# Reading a nanobody interface, one variant at a time

How does a binder grip a surface that mixes oily side chains with a dense run of negative charges? Nonpolar groups favor burial, while carboxylates need water or polar partners. That is the problem posed by this site on an HTH cro/C1-type domain-containing protein, and the binder is a nanobody with three variable loops, CDR1 to CDR3.

Target sequence: MSILKTKIHELRRERNMKQEELAKLVGVRRETIGHLENERYNPSLKLAMDIAKVFGKSVEEVFEFIDDEEE

Starting nanobody: QVQLVESGGGSVQAGGSLRLSCAASGNTSSISEMGWFRQGPGKEREGVASINVGSGSTYYTDSVKGRFTISQDNAKNTIYLQMNSLKPEDTAMYFCAGLANVRTRSGELRLKLYWGRGTQVTVSS

The predicted pose of the binder on its target:
Amino acid sequence: MSILKTKIHELRRERNMKQEELAKLVGVRRETIGHLENERYNPSLKLAMDIAKVFGKSVEEVFEFIDDEEE
Amino acid sequence: QVQLVESGGGSVQAGGSLRLSCAASGNTSSISEMGWFRQGPGKEREGVASINVGSGSTYYTDSVKGRFTISQDNAKNTIYLQMNSLKPEDTAMYFCAGLANVRTRSGELRLKLYWGRGTQVTVSS
Repeated sequence: MSILKTKIHELRRERNMKQEELAKLVGVRRETIGHLENERYNPSLKLAMDIAKVFGKSVEEVFEFIDDEEE
Repeated sequence: QVQLVESGGGSVQAGGSLRLSCAASGNTSSISEMGWFRQGPGKEREGVASINVGSGSTYYTDSVKGRFTISQDNAKNTIYLQMNSLKPEDTAMYFCAGLANVRTRSGELRLKLYWGRGTQVTVSS
């Protein structure tokens, strides 16, 4: 399974938010946020929803899903 | 490709119930998770509930726990959202979503998020 590209690092840094702070807000360990930012982990739909909500963004604005028109 | 079609929306008085359905068609074996999102007037789309198609594990946002139940009928490639004890705050366009593994032309296995067109739920006092 391919690893999902994310904008979590950028969005978190823009808000001066530590990985641990984001982790607390969405109910995961800090290491899970680190793995997502290093593109080593695909989130569950739940986790993707929760993270997007923290940033006030749509899931597609935070996570780079493929488009049907891509190879 | 996957298509998602929602049904079951409508108007109901507070305290009432509605049952939403979302039927998936196309390459449905690629879908690993499905769920419901909603978008109220002037708000961002938020997650409501999800289900892992394989394991049956479910998730609910706090505001709907105890009132909403997500379920699946794998024989019909369909998920449901049973909405009980509805409140005016539940008024929103409800969208079905499906998380799928798709293979690109280069052979890479990627994640795709499919969306339905939405079904309106309106709860009046």

Residues are numbered sequentially along each chain, without an antibody numbering scheme. All structures and changes in binding here come from computation, not experiment.

At the start, the nanobody's CDR1, CDR2 and framework meet the target helix bearing Leu45, Met49 and Asp50. CDR3 lies along target Phe65 and Ile66, which lead into an acidic tail running from Asp67 to Glu71. Every mutation is in the nanobody, and each variant is built from and compared with the best design so far.

## 1. Arg103Ser

What happens when this CDR3 arginine becomes a small serine?

Result: The variant is predicted to bind more tightly, and Ser103 is carried forward. Arg103 has no lasting target contact, and serine only brushes target Glu71. The gains lie nearby: binder Val102 meets Glu71, Lys112 forms a salt bridge with it, and Arg105 makes a backbone hydrogen bond with target Glu70. The smaller residue may let the tail settle against the loop.

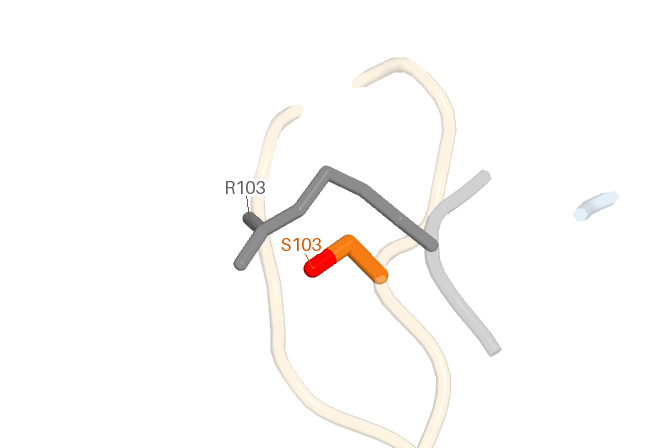
Arg103Ser, with the old side chain gray and the new one orange; target residues are blue in close-ups, but none is near enough to appear here. Here and below, any dashes link polar atoms that lie close in one sampled model; some don't hold up in repeat predictions, and the text doesn't count them.

## 2. Glu33Trp and Lys112Leu

What follows from replacing charges in CDR1 and CDR3 with hydrophobic groups?

Result: Predicted binding is far weaker, with no reliable placement on the target. Binder Glu33 normally hydrogen-bonds to the backbone of target Leu45, while Lys112 pairs with target Asp68 and Glu71. Neither replacement offers the same chemistry, though their effects cannot be separated here.

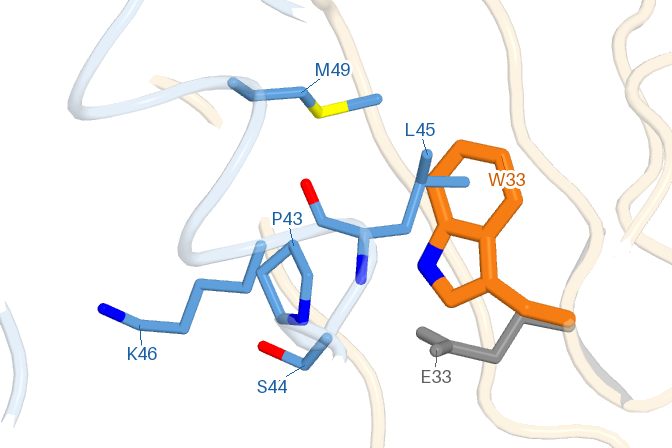
Glu33Trp, overlaid on the earlier design's pose, near target Ser44, Leu45 and Lys46.

## 3. Arg110Phe

How does an aromatic ring fare at this CDR3 position?

Result: The variant is predicted to bind far more weakly, and its pose is uncertain. Arg110 rests against target Ile66, a neighbor that might seem to suit phenylalanine. That contact alone does not explain the loss.

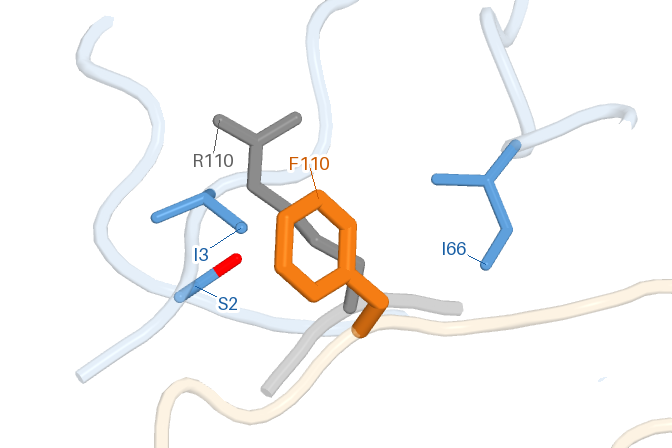
Arg110Phe beside target Ser2, Ile3 and Ile66.

## 4. Lys112Met

Can methionine stand in for this CDR3 lysine?

Result: Much weaker binding is predicted, without a dependable pose. Methionine resembles the lysine chain that lies against target Ile66, but cannot form its salt bridges to Asp68 and Glu71. This single mutation suggests that the charge matters.

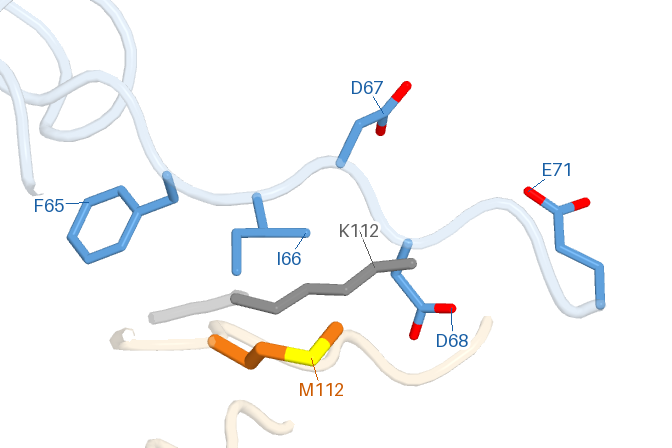
Lys112Met with target Ile66, Asp68 and Glu71.

## 5. Val102Arg

What does an extra positive charge in CDR3 do?

Result: This variant is predicted to bind more weakly. Like valine, Arg102 contacts target Ile66, and it adds a salt bridge to Glu71. Binder Leu99 also gains contact with target Leu45, but Tyr114 loses its hydrogen bond to Glu71. The new salt bridge may displace an existing partner for no net gain.

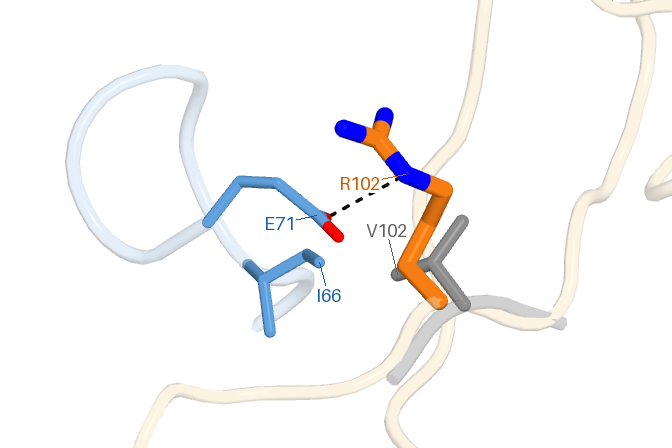
Val102Arg beside target Ile66 and Glu71.

## 6. Met34Leu

Does exchanging one nonpolar CDR1 residue for another matter?

Result: Predicted binding is about the same, and Met34 stays. Either side chain only grazes target Leu45. Binder Phe37 loses contact with target Val59, with little apparent cost.

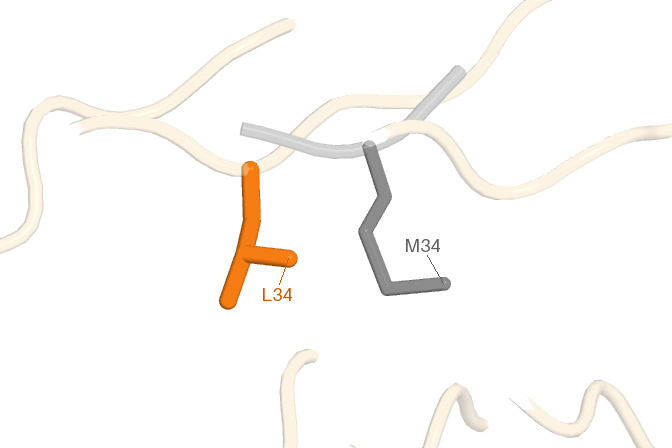
Met34Leu, with no target residue close enough to be drawn.

## 7. Arg110Tyr

What about a ring bearing a hydroxyl at this CDR3 position?

Result: The variant is predicted to bind far more weakly and has no clear binding arrangement. Tyrosine does not rescue the position beside target Ile66. With both rings faring poorly, arginine's flexibility or charge may be what counts.

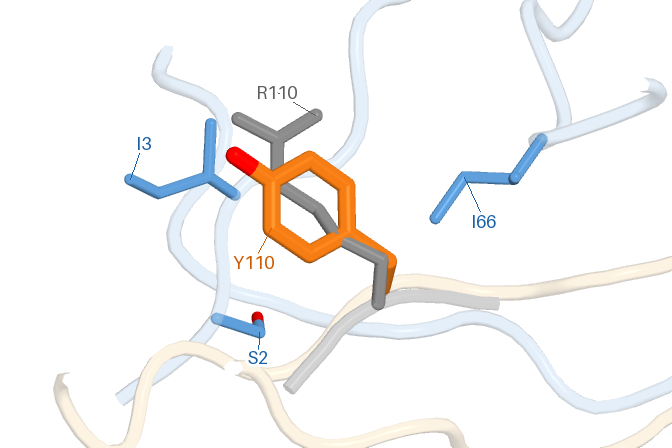
Arg110Tyr near target Ser2, Ile3 and Ile66.

## 8. Leu113Arg

How does binding respond when this CDR3 leucine becomes charged?

Result: Predicted affinity drops sharply, and the pose is unresolved. Leu113 sits against target Phe65. Arginine probably brings a charge into a nonpolar patch, where shedding its water is costly.

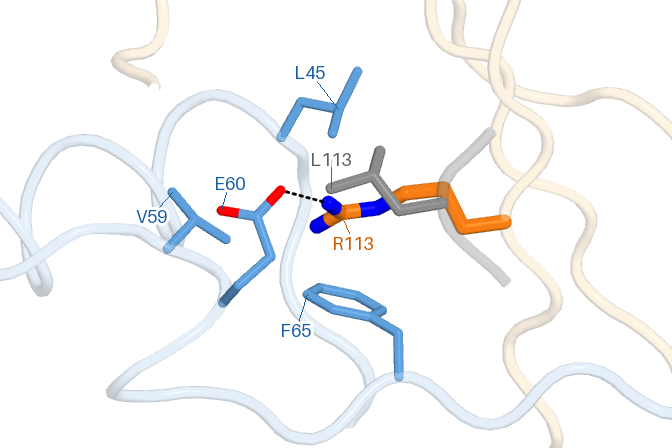
Leu113Arg among target Leu45, Val59, Glu60 and Phe65.

## 9. Gly35Arg and Thr104Asp

What comes of adding a positive charge in CDR1 and a negative one in CDR3?

Result: The pair is predicted to bind far more weakly, with no trustworthy pose. Gly35 lies just within reach of target Leu45, and Thr104 skims Ile66, Glu70 and Glu71. Arginine could crowd the helix, or aspartate could repel the tail.

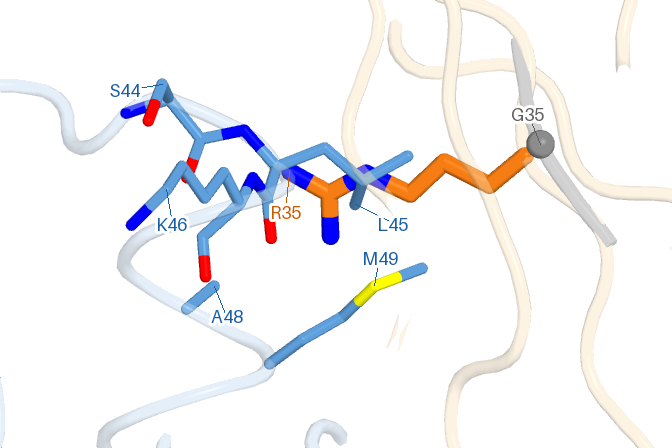
Gly35Arg, overlaid on the earlier design's pose, near target Leu45, Ala48 and Met49.

## 10. Tyr59Asp, Leu111Ile, Lys112Arg and Leu113Arg

How does one CDR2 mutation combine with three adjacent ones in CDR3?

Result: Far weaker binding is predicted, and the complex is poorly defined. Asp59 would replace a hydrogen bond to target Asp50 with a like charge. Positions 111 and 112 both interact with target Ile66, but their mutations cannot be judged here, since Leu113Arg is damaging even alone.

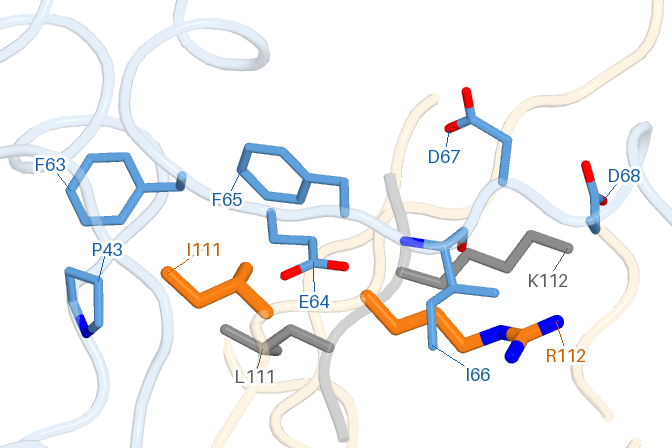
Leu111Ile and Lys112Arg near target Phe65, Ile66 and Asp68.

## 11. Gly35Ala and Leu99Ser

What if a CDR1 residue grows while a CDR3 residue shrinks?

Result: The variant is predicted to bind more weakly. Ala35 makes fuller contact with target Leu45, but Ser99 gives up leucine's contact with Phe65 and only brushes Leu45. Binder Ser50 also loses Leu45. Reduced nonpolar coverage plausibly outweighs the added methyl group.

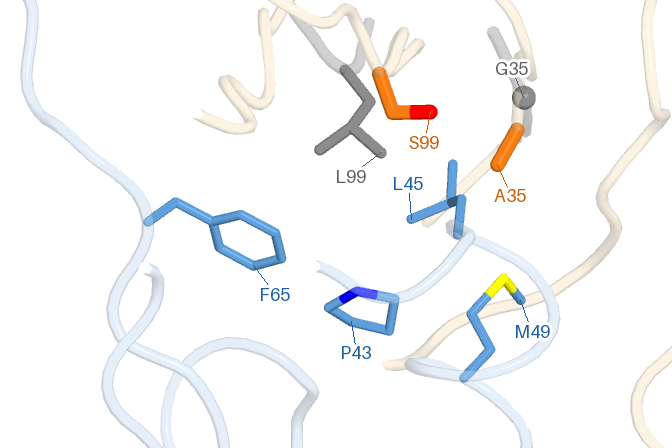
Leu99Ser and Gly35Ala with target Leu45, Met49 and Phe65.

## 12. Lys112Trp

How does tryptophan compare with this CDR3 lysine?

Result: Binding is predicted to be far weaker, with no settled pose. As with methionine, the salt bridges to target Asp68 and Glu71 become impossible. A larger nonpolar surface apparently cannot compensate.

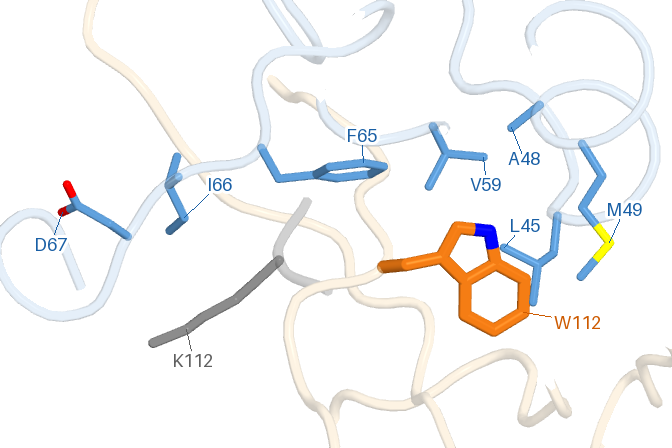
Lys112Trp, overlaid on the earlier design's pose, near target Phe65, Ile66 and Asp67.

## 13. Glu33Asp and Asn101Leu

What results from a shorter acid in CDR1 and a nonpolar residue in CDR3?

Result: The variant is predicted to bind far more tightly, and both mutations are kept. Asp33 preserves the contacts with target Ser44 and Leu45, including the backbone hydrogen bond. Leu101 lightly touches target Ile3 and Asn42, where asparagine had no steady partner.

Elsewhere, binder Ser50 gains contact with target Met49, Tyr59 nestles against Asp50, and Thr61 hydrogen-bonds to Lys53. The shorter acid may draw the helix closer, but neither mutation is tested alone.

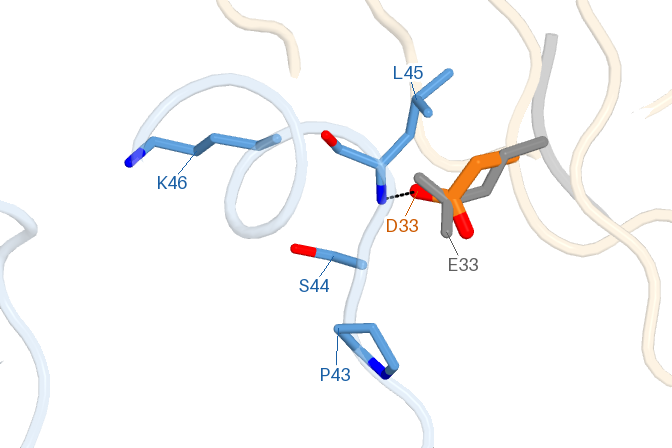
Glu33Asp beside target Ser44, Leu45 and Lys46.

## 14. Ser50Asp, Tyr59Arg, Leu109Thr and Lys112Leu

What happens when CDR2 gains two charges and CDR3 changes at two positions?

Result: This combination is predicted to bind much more weakly and cannot be placed reliably. Asp50 in the binder would put a charge against target Leu45 and Met49, Arg59 removes the ring lying on the helix, and Leu112 forfeits the tail's salt bridges. Leu109 has only marginal contacts to lose. No single cause is isolated.

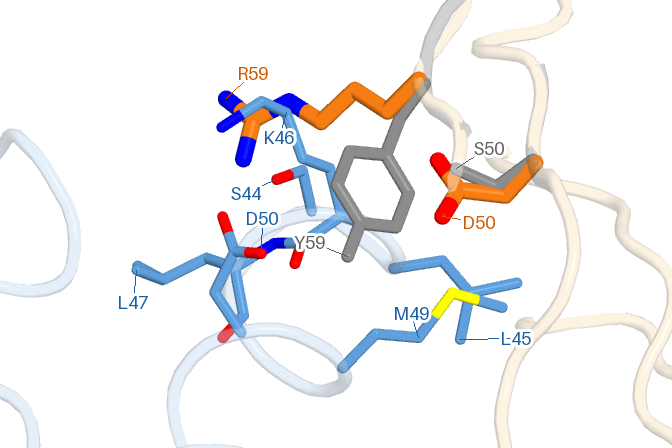
Tyr59Arg and Ser50Asp, overlaid on the earlier design's pose, near target Leu45, Lys46, Met49 and Asp50.

## 15. Leu99His, Leu101Met, Thr104Ala and Arg110Tyr

How do these four CDR3 mutations fare together?

Result: The prediction is for far weaker binding, with the pose in doubt. Histidine adds polarity where Leu99 spans target Leu45 and Phe65. Arg110 now hydrogen-bonds to the backbone of target Ile3, and its replacement by tyrosine is already harmful alone. Little can be concluded about the lightly contacting positions 101 and 104.

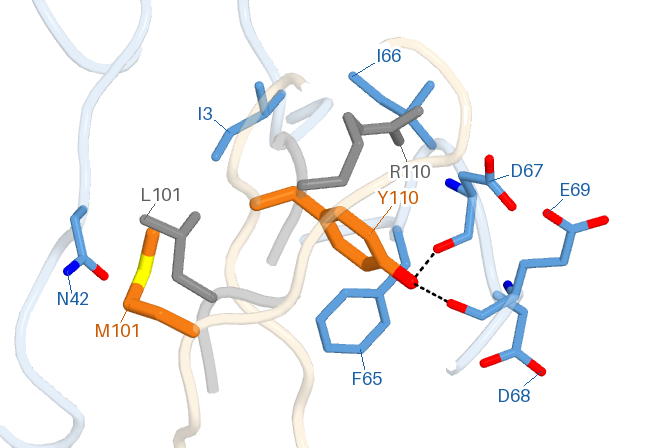
Arg110Tyr and Leu101Met near target Ile3, Asn42 and Ile66.

## 16. Ser32Lys, Glu108Ser, Leu109Ser and Lys112Arg

What is the effect of a lysine in CDR1 with two serines and an arginine in CDR3?

Result: The variant is predicted to bind more tightly, and all four mutations carry forward. Arg112 keeps the salt bridges to target Asp68 and Glu71 and adds contact with Asp67. The other three new residues have no steady target contacts. Binder Leu99 gains target Ser44, while Leu111 loses Ile3 and Pro43.

Arginine's broad charged tip and a more positive binder overall could both suit the acidic tail, so the credit stays with the set.

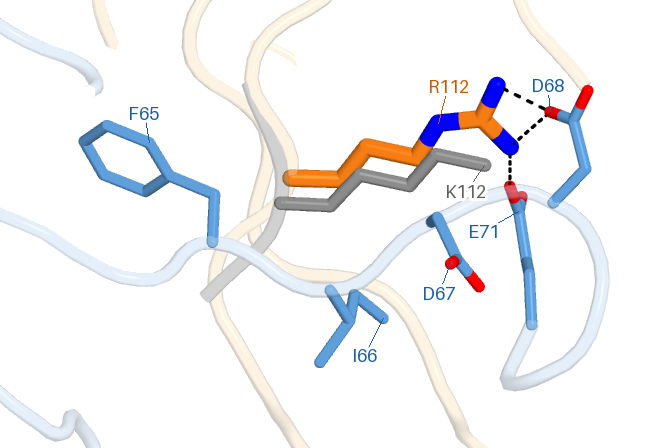
Lys112Arg with target Ile66, Asp67, Asp68 and Glu71.

## 17. Ser103Tyr and Thr104Ala

What if one CDR3 residue becomes bulkier and its neighbor loses a hydroxyl?

Result: Predicted binding becomes far weaker. Both positions lose their light contacts with the target's tail. Binder Leu111 regains target Pro43, but Val102 and Arg112 lose their contact and salt bridge, respectively, with Glu71. This echoes the first variant, suggesting that bulk at 103 unsettles the tail, although Ala104 may contribute.

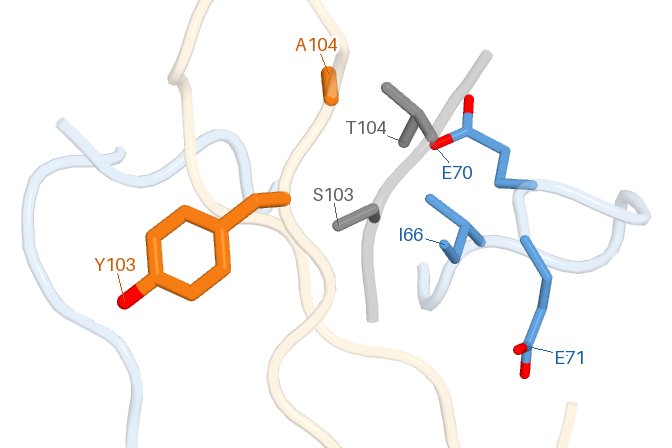
Thr104Ala and Ser103Tyr near target Ile66, Glu70 and Glu71.

## 18. Asp33Ile, Ser50Pro, Tyr59Phe and Leu113Ile

How do nonpolar replacements across all three loops fare?

Result: The variant is predicted to bind far more weakly, with no convincing pose. Ile33 and Phe59 cannot make the side-chain hydrogen bonds to the target's Leu45 backbone and Asp50. Proline may distort the binder at position 50, and Ile113 changes the shape facing target Phe65. Any of these could contribute.

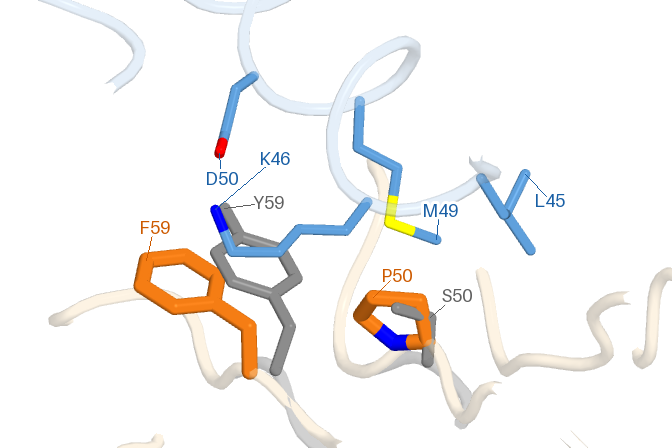
Tyr59Phe and Ser50Pro, overlaid on the earlier design's pose, near target Leu45, Lys46, Met49 and Asp50.

## What this target wants from a binder

The best design overall is variant 16, which combines Ser32Lys, Glu33Asp, Asn101Leu, Arg103Ser, Glu108Ser, Leu109Ser and Lys112Arg. It is predicted to bind far more tightly than the start, with a confidently modelled interface.

Final nanobody: QVQLVESGGGSVQAGGSLRLSCAASGNTSSIKDMGWFRQGPGKEREGVASINVGSGSTYYTDSVKGRFTISQDNAKNTIYLQMNSLKPEDTAMYFCAGLALVSTRSGSSRLRLYWGRGTQVTVSS

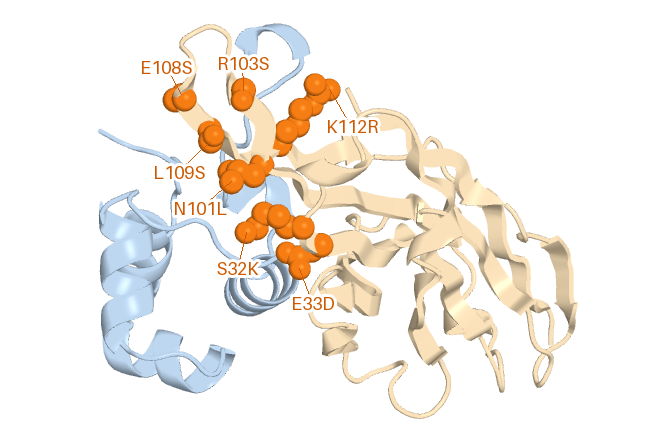
The whole final complex, with the target pale blue, the binder pale orange and side chains that differ from the start as orange spheres.

The predictions favor nonpolar cover for target Leu45, Met49 and Phe65, supplied by binder Phe37, Leu99, Leu111 and Leu113. Polar partners border this patch: binder Asp33 bonds to the target's Leu45 backbone, Tyr59 to Asp50, Thr61 to Lys53 and Trp115 to Glu60. Binder Leu111 also pairs backbone to backbone with target Ile66.

Along the target's tail, the predictions favor a long, positive side chain at binder position 112, arginine at 110, valine over arginine at 102 and a small residue at 103. They disfavor uncharged replacements at 112, aromatic rings at 110 and arginine at 113. On this evidence, positive charge helps where it can reach the target's acids without displacing an existing partner or intruding on the nonpolar patch.